Side-chain swaps in a minibinder against a Desulfomicrobium hemerythrin protein

The target is the hemerythrin HHE cation binding domain protein from Desulfomicrobium.

Target sequence: MHATKELILEHQDIELMLEILKTVSTRLLDGGAVPPEHLEGILEFLTVFVDKCHHGKEEKYLFRAMEAAGVDHITGHIGVLIYEHEQGRIHIARIKNGLAGTLGVPDMTEVRAAAADYVELMVQHITTENTDVFPMADKILDAGSVGKLCENFKKHEREWIGEGKHEEFHTLLETLQDVYLK

Starting binder: QIPFSLFIRILEFADELGLSYEERIKFMLFVRDLVEAEGAEFDDYTDADYKDPDKAKEKLSKLYKEFKQ

Folding the sequences together gives this model.
Amino acid sequence: MHATKELILEHQDIELMLEILKTVSTRLLDGGAVPPEHLEGILEFLTVFVDKCHHGKEEKYLFRAMEAAGVDHITGHIGVLIYEHEQGRIHIARIKNGLAGTLGVPDMTEVRAAAADYVELMVQHITTENTDVFPMADKILDAGSVGKLCENFKKHEREWIGEGKHEEFHTLLETLQDVYLK
Amino acid sequence: QIPFSLFIRILEFADELGLSYEERIKFMLFVRDLVEAEGAEFDDYTDADYKDPDKAKEKLSKLYKEFKQ
């Protein structure tokens, strides 16, 4: 309940960033200006908030707890979800590499393609977690396991994000939403 | 997490062998578990081994034989 609700709320923030990424990558491909600090903020959000914190909590704690409760890696979607997390890391790396470019010349076609691949992957991934995987976790995990998950999520967040960083990411999302989606 | 260059080579290896989606996931998880369990011993191979296509293929072929056992 509390553990999966936290992850679902984080999915709302991630989905907002996915919409921003679509617009930003299209603007870059069209030769439009995107401030470097916006790109840095987007990449930090994708690598720290999404990958290290959100997916880290899933892989290190949630999926392990579900496996201990008897969920099979393949039939319970866990193996697929882990594979999709790795694919997502590849797409983030493609975005970074495209922006850096060859000999300092950015490849905005690759940036746009990588962004599109990441968005497509993550939208379906989030839907599967929200509609299938998290409800299964809520059904099979006992109160003791849920309590341990909540405690471990707080510890994990302190390790990778720290105090106040959630507010910083939310402020970033509001800023980017105002610039790119309004 | 699997080192980035290793995951790329796993995907290439899987493509070459025509592994199904299910087999790719199982093999990836097998390799991940080895990396986590062996730590420094697994890291005896350098990133150069995974950047070299022939060395990467040789190494993954050995791991794949273990996986199929």

All structures and outcomes here are computed predictions, and none comes from an experiment.

Step 1 makes p.Met28Phe in the binder's helix 2 and ranks far higher than the start, becoming the running best. The starting binder has no reliable placement, whereas Phe28 settles against the target's Ile82, Tyr83 and Glu86. A rigid ring probably fills this helical patch better than flexible methionine.

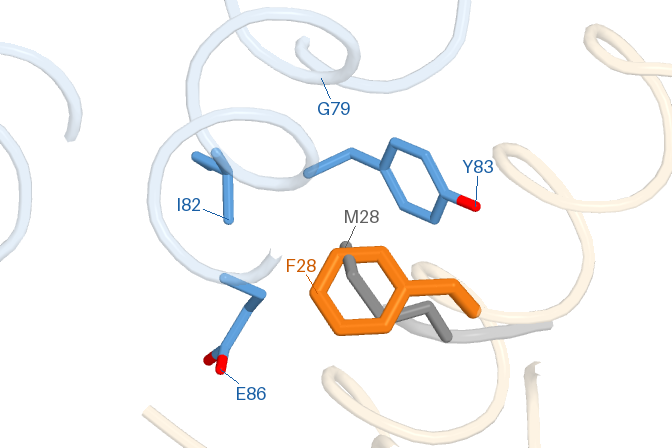
The p.Met28Phe swap, old side chain gray and new orange, with target Ile82, Tyr83 and Glu86 in blue. Throughout, dashed lines are the polar contacts of just the one model drawn; the text follows the consensus of the predictions, so the two can differ.

Step 2 pairs p.Leu29Lys with p.Arg32Gln, both in helix 2, and is predicted to be strongly deleterious. In the running best, Leu29 rests on target Ile74 and Gly79, while Arg32 forms a salt bridge to target Glu59 and leans on Ile82. The variant no longer docks convincingly. Charging a nonpolar contact or breaking the ion pair could each be responsible.

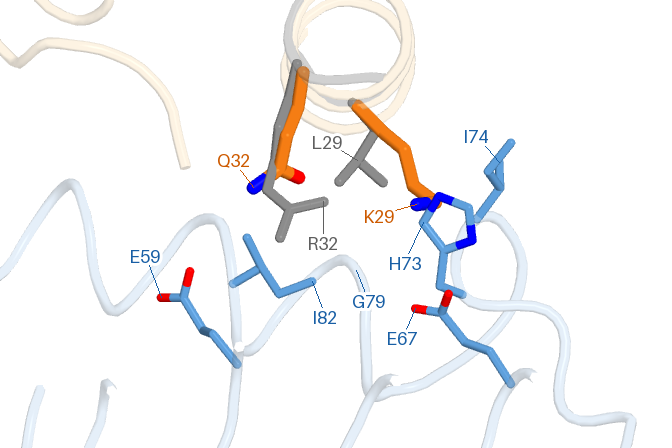
Swaps p.Leu29Lys and p.Arg32Gln, overlaid on the earlier pose near target Glu59, Ile74, Gly79 and Ile82.

Step 3, p.Phe28Met with p.Leu29Gln, ranks far lower. With the ring gone from target Ile82, Tyr83 and Glu86, and an amide replacing the leucine, the placement becomes uncertain. Undoing step 1 may be enough to explain this.

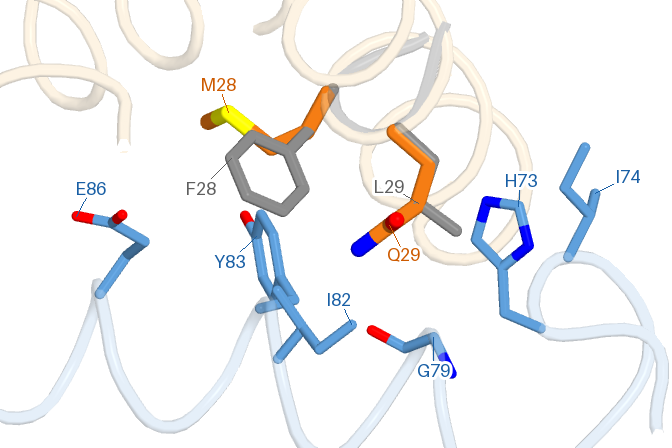
Swaps p.Phe28Met and p.Leu29Gln, overlaid on the earlier pose near target Ile74, Ile82 and Tyr83.

In step 4, p.Gln1Tyr at the binder's N-terminus and p.Asp33Leu in helix 2 are predicted to diminish binding. Position 1 trades contact with target Arg89 for a hydrogen bond to the backbone of target Asp51. Asp33 hydrogen bonds to target His73, which Leu33 only grazes, and that loss may outweigh the new bond.

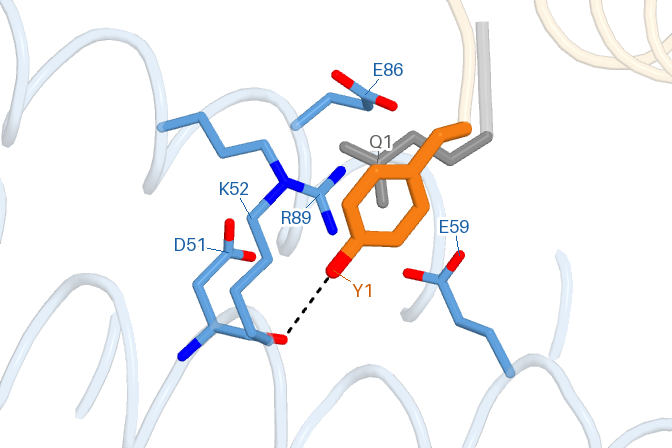
The p.Gln1Tyr swap with target Asp51 and Arg89.

Step 5 tries p.Asp33Gln alone and ranks lower. The bond to His73, in a target loop, disappears, and Gln33 finds no lasting partner. Polarity alone seems insufficient, so aspartate's charge or shorter reach may matter.

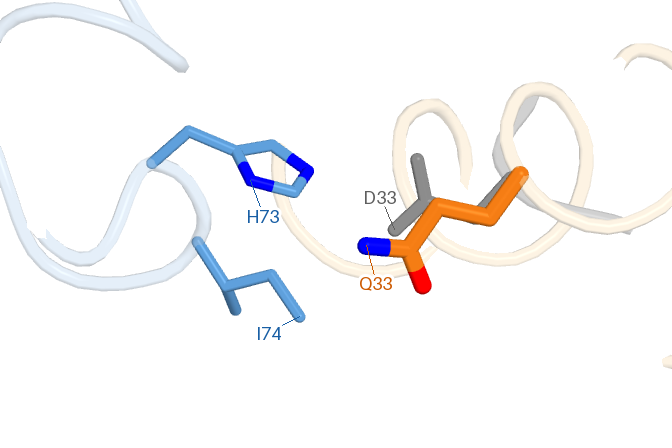
The p.Asp33Gln swap beside target His73 and Ile74.

Step 6, p.Arg32His, is predicted to be deleterious. Histidine still touches target Ile82 but loses the salt bridge to Glu59, presumably because it is shorter and mostly uncharged.

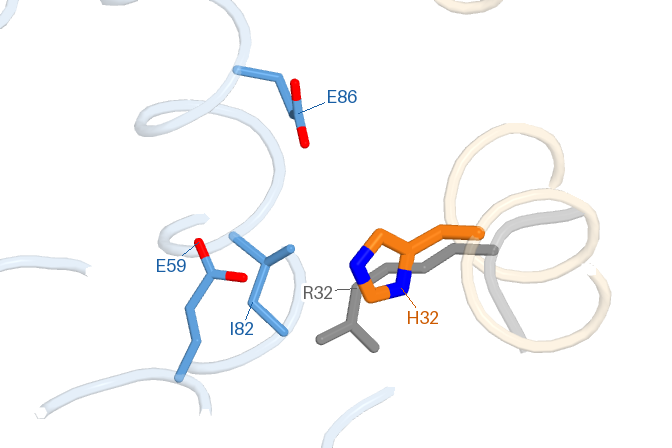
Target Glu59, Ile82 and Glu86 around p.Arg32His.

Step 7 puts p.Phe7Val into helix 1, and the design ranks far lower. Phe7 spreads across target Tyr83, Glu86, Gln87 and Ile90, while the valine variant has no dependable docking position. The small branched side chain likely cannot span that surface.

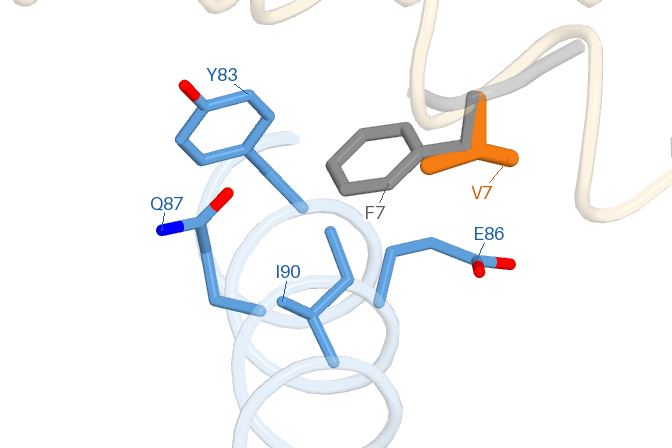
The p.Phe7Val swap with target Tyr83, Glu86, Gln87 and Ile90.

Step 8 combines p.Phe4Tyr in helix 1 with p.Phe28Asn and is predicted to diminish binding sharply. Beforehand, Phe4 lies on target Arg89, Ile90 and Ala93, and Phe28 covers its own patch. Afterwards, no clear binding mode remains. Replacing a ring with a small amide is the more drastic change and the likelier cause.

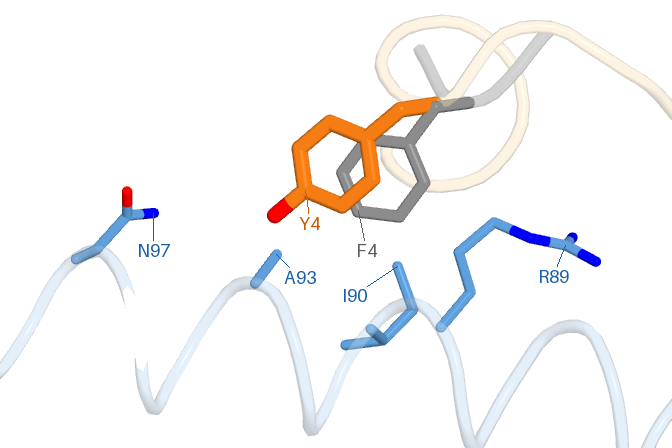
The p.Phe4Tyr swap near target Arg89, Ile90, Ala93 and Asn97.

Step 9 combines p.Phe4Tyr with p.Val31Ile in helix 2 and ranks higher, so both enter the running best. Tyr4 keeps target Ile90 and Ala93 but gives up Arg89, and position 31 makes no persistent target contact in either form. The contacts do not explain the gain, and neither swap can be credited alone. Tyrosine's acceptability here does point to Asn28 as the trouble in step 8.

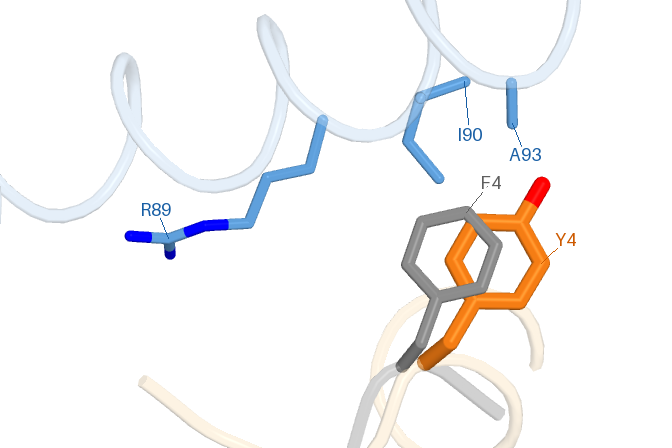
Target Arg89, Ile90 and Ala93 around p.Phe4Tyr.

Step 10, p.Arg32Val, is predicted to be strongly deleterious. The binder cannot be placed with confidence, unlike the histidine variant. Valine cannot pair with target Glu59 and may also be too short to reach Ile82.

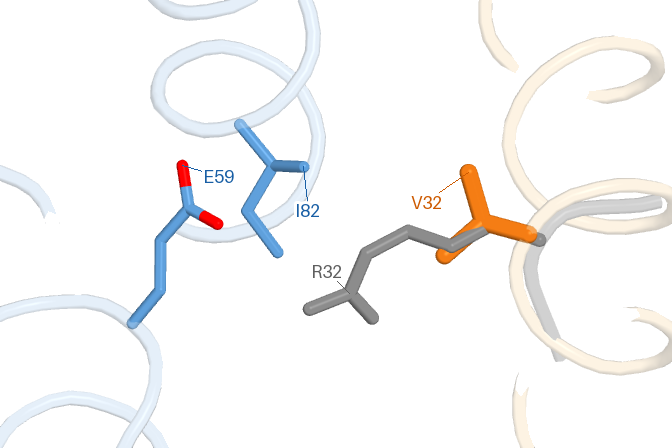
The p.Arg32Val swap with target Glu59 and Ile82.

With p.Arg24Ile and p.Phe28Leu, both in helix 2, step 11 ranks far lower. Arg24 and Phe28 both press against target Tyr83, and without them the complex is poorly defined. Hydrophobicity alone may not suffice at position 28, although the other swap clouds that reading.

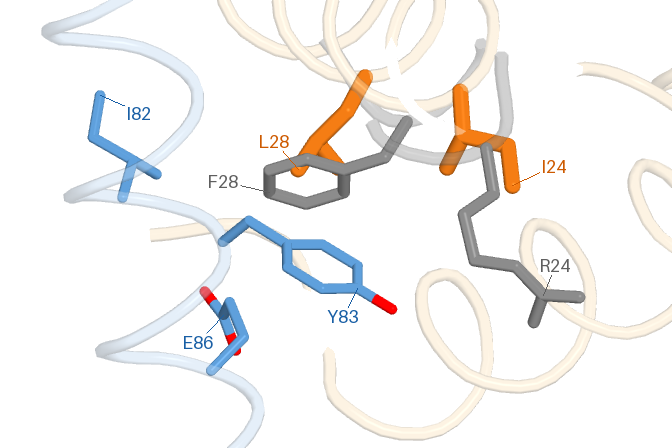
Swaps p.Arg24Ile and p.Phe28Leu beside target Ile82, Tyr83 and Glu86.

Step 12 introduces p.Phe28Tyr and p.Arg32Phe, which are predicted to diminish binding greatly. Again no trustworthy arrangement emerges. Phe32 has no charge to offer target Glu59, and the Tyr28 hydroxyl may fit poorly near target Ile82 and Glu86. Since replacing Arg32 is costly by itself, tyrosine's share is unknown.

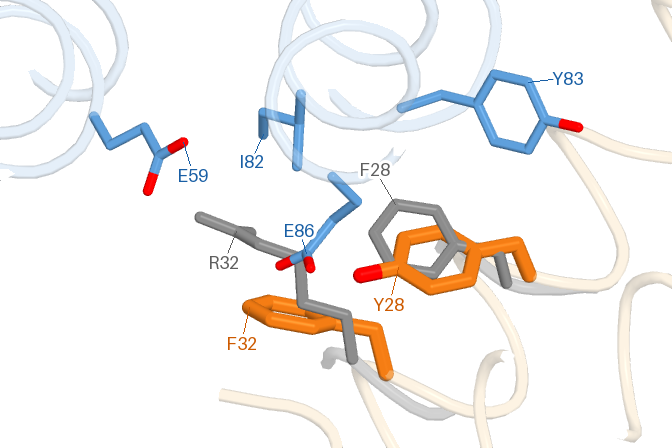
Swaps p.Phe28Tyr and p.Arg32Phe with target Glu59, Ile82, Tyr83 and Glu86.

Step 13 introduces p.Leu11Gln in helix 1 and p.Ile25Val in helix 2, which are predicted to boost binding and join the running best. Where Leu11 simply touches target Tyr83, Gln11 hydrogen bonds to it. Val25 keeps isoleucine's contacts with target Val80 and Tyr83. An amide suits the tyrosine hydroxyl and plausibly supplies the gain, but the swaps are not tested separately.

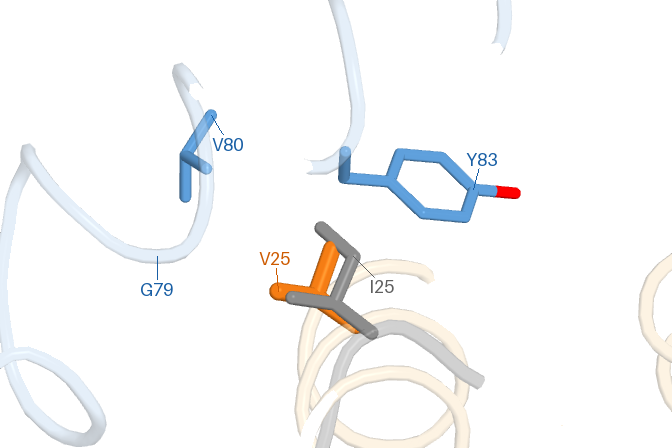
The p.Ile25Val swap beside target Gly79, Val80 and Tyr83.

Step 14, p.Gln11Ile with p.Leu29Ser, ranks far lower. Ile11 loses the hydrogen bond and only brushes target Tyr83 and Ile90. Ser29 hardly reaches target His73, Ile74 and Gly79, where leucine offers nonpolar bulk. A new contact between binder Val25 and target Gly79 apparently cannot offset loosening both helices.

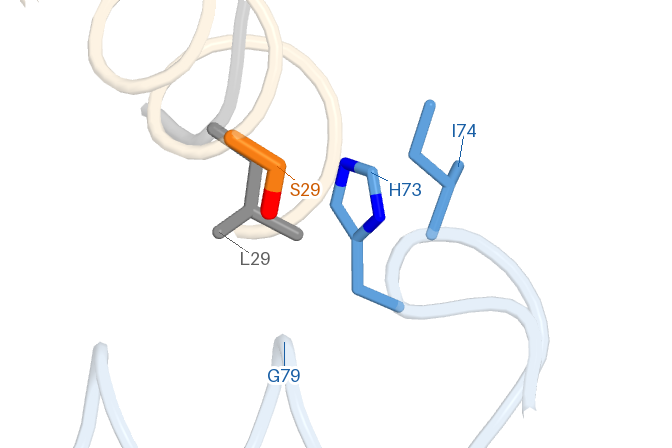
Target His73, Ile74 and Gly79 around p.Leu29Ser.

In step 15, p.Phe7Leu is predicted to be deleterious. Leucine holds target Glu86 and Ile90 but loses Tyr83 and Gln87. Binder Gln11 gains a hydrogen bond to target Gln87, while the backbone of binder Ile2 loses one to target Glu86. Together with step 7, this suggests that position 7 does better the more of this surface it covers.

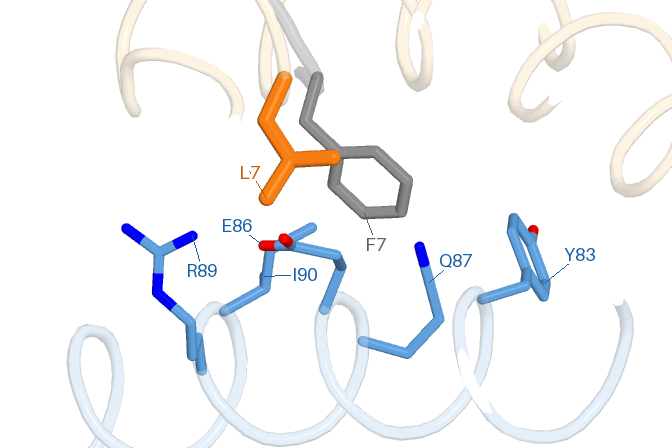
The p.Phe7Leu swap with target Tyr83, Glu86, Gln87 and Ile90.

Step 16 pairs p.Arg24Lys with p.Thr46Asn and is predicted to be neutral, leaving the running best unchanged. Lysine, also long and positive, lies against target Tyr83 as arginine does. Binder position 46, in a loop, has no regular target partner either way. A hydrogen bond from binder Gln11 to target Gln87 appears again, without evident benefit.

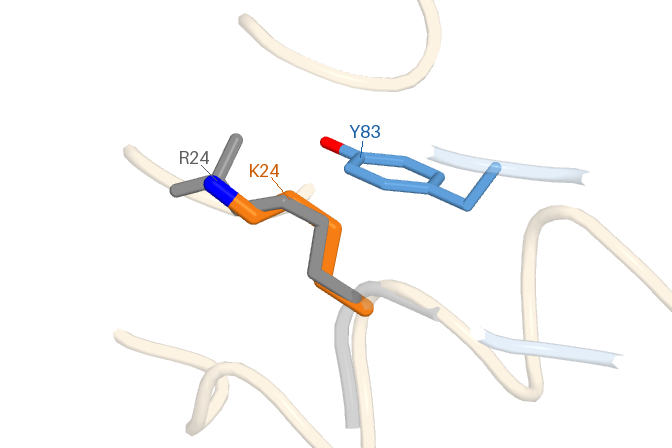
The p.Arg24Lys swap beside target Tyr83.

Step 17, p.Tyr4Leu, ranks higher and is kept. Tyr4 touches target Ile90 and Ala93, whereas Leu4 touches Arg89 and Ile90. Leucine may nestle better along the nonpolar stem of the arginine, and a ring appears unnecessary here.

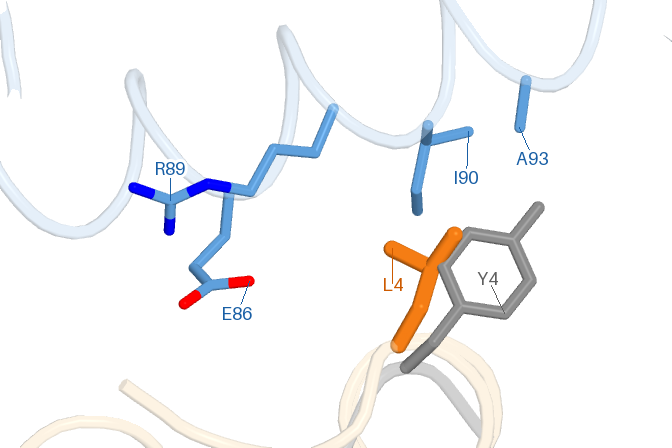
Target Arg89, Ile90 and Ala93 around p.Tyr4Leu.

The best design overall carries p.Phe4Leu, p.Leu11Gln, p.Ile25Val, p.Met28Phe and p.Val31Ile relative to the start. It ranks far higher than the starting binder and has a confidently predicted interface.

Final binder: QIPLSLFIRIQEFADELGLSYEERVKFFLFIRDLVEAEGAEFDDYTDADYKDPDKAKEKLSKLYKEFKQ

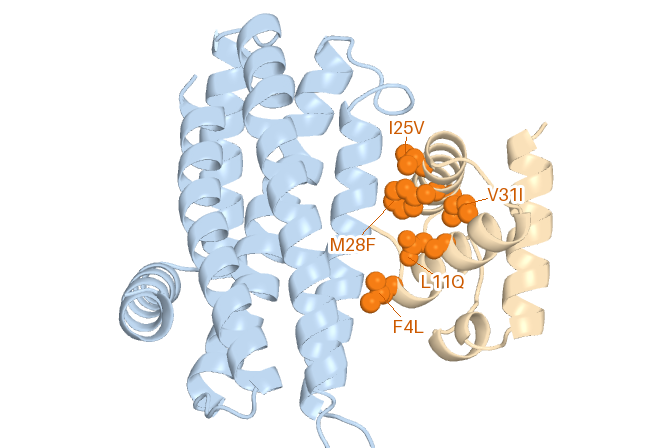
The whole final complex, target pale blue and binder pale orange, with side chains that differ from the start as orange spheres.

The predictions favor two binder helices covering the target's helical face from Gly79 to Ile90, centered on Tyr83. Phenylalanine is preferred at binder positions 7 and 28, each supported by single swaps. Leucine is favored over tyrosine at position 4, beside target Arg89 and Ile90. On evidence from paired swaps only, the predictions also favor leucine at 29 against target Ile74 and Gly79, glutamine at 11 bonding to target Tyr83, and a compact nonpolar residue at 25. Either arginine or lysine appears acceptable at 24.

Around this core, the predictions favor matched polar partners: binder Arg32 for target Glu59, and binder Asp33 for target His73. Binder Glu36 also pairs with target Arg64, though no step tests it. The changes to avoid are shrinking either central phenylalanine, making position 29 polar or charged, and removing the charges at 32 and 33.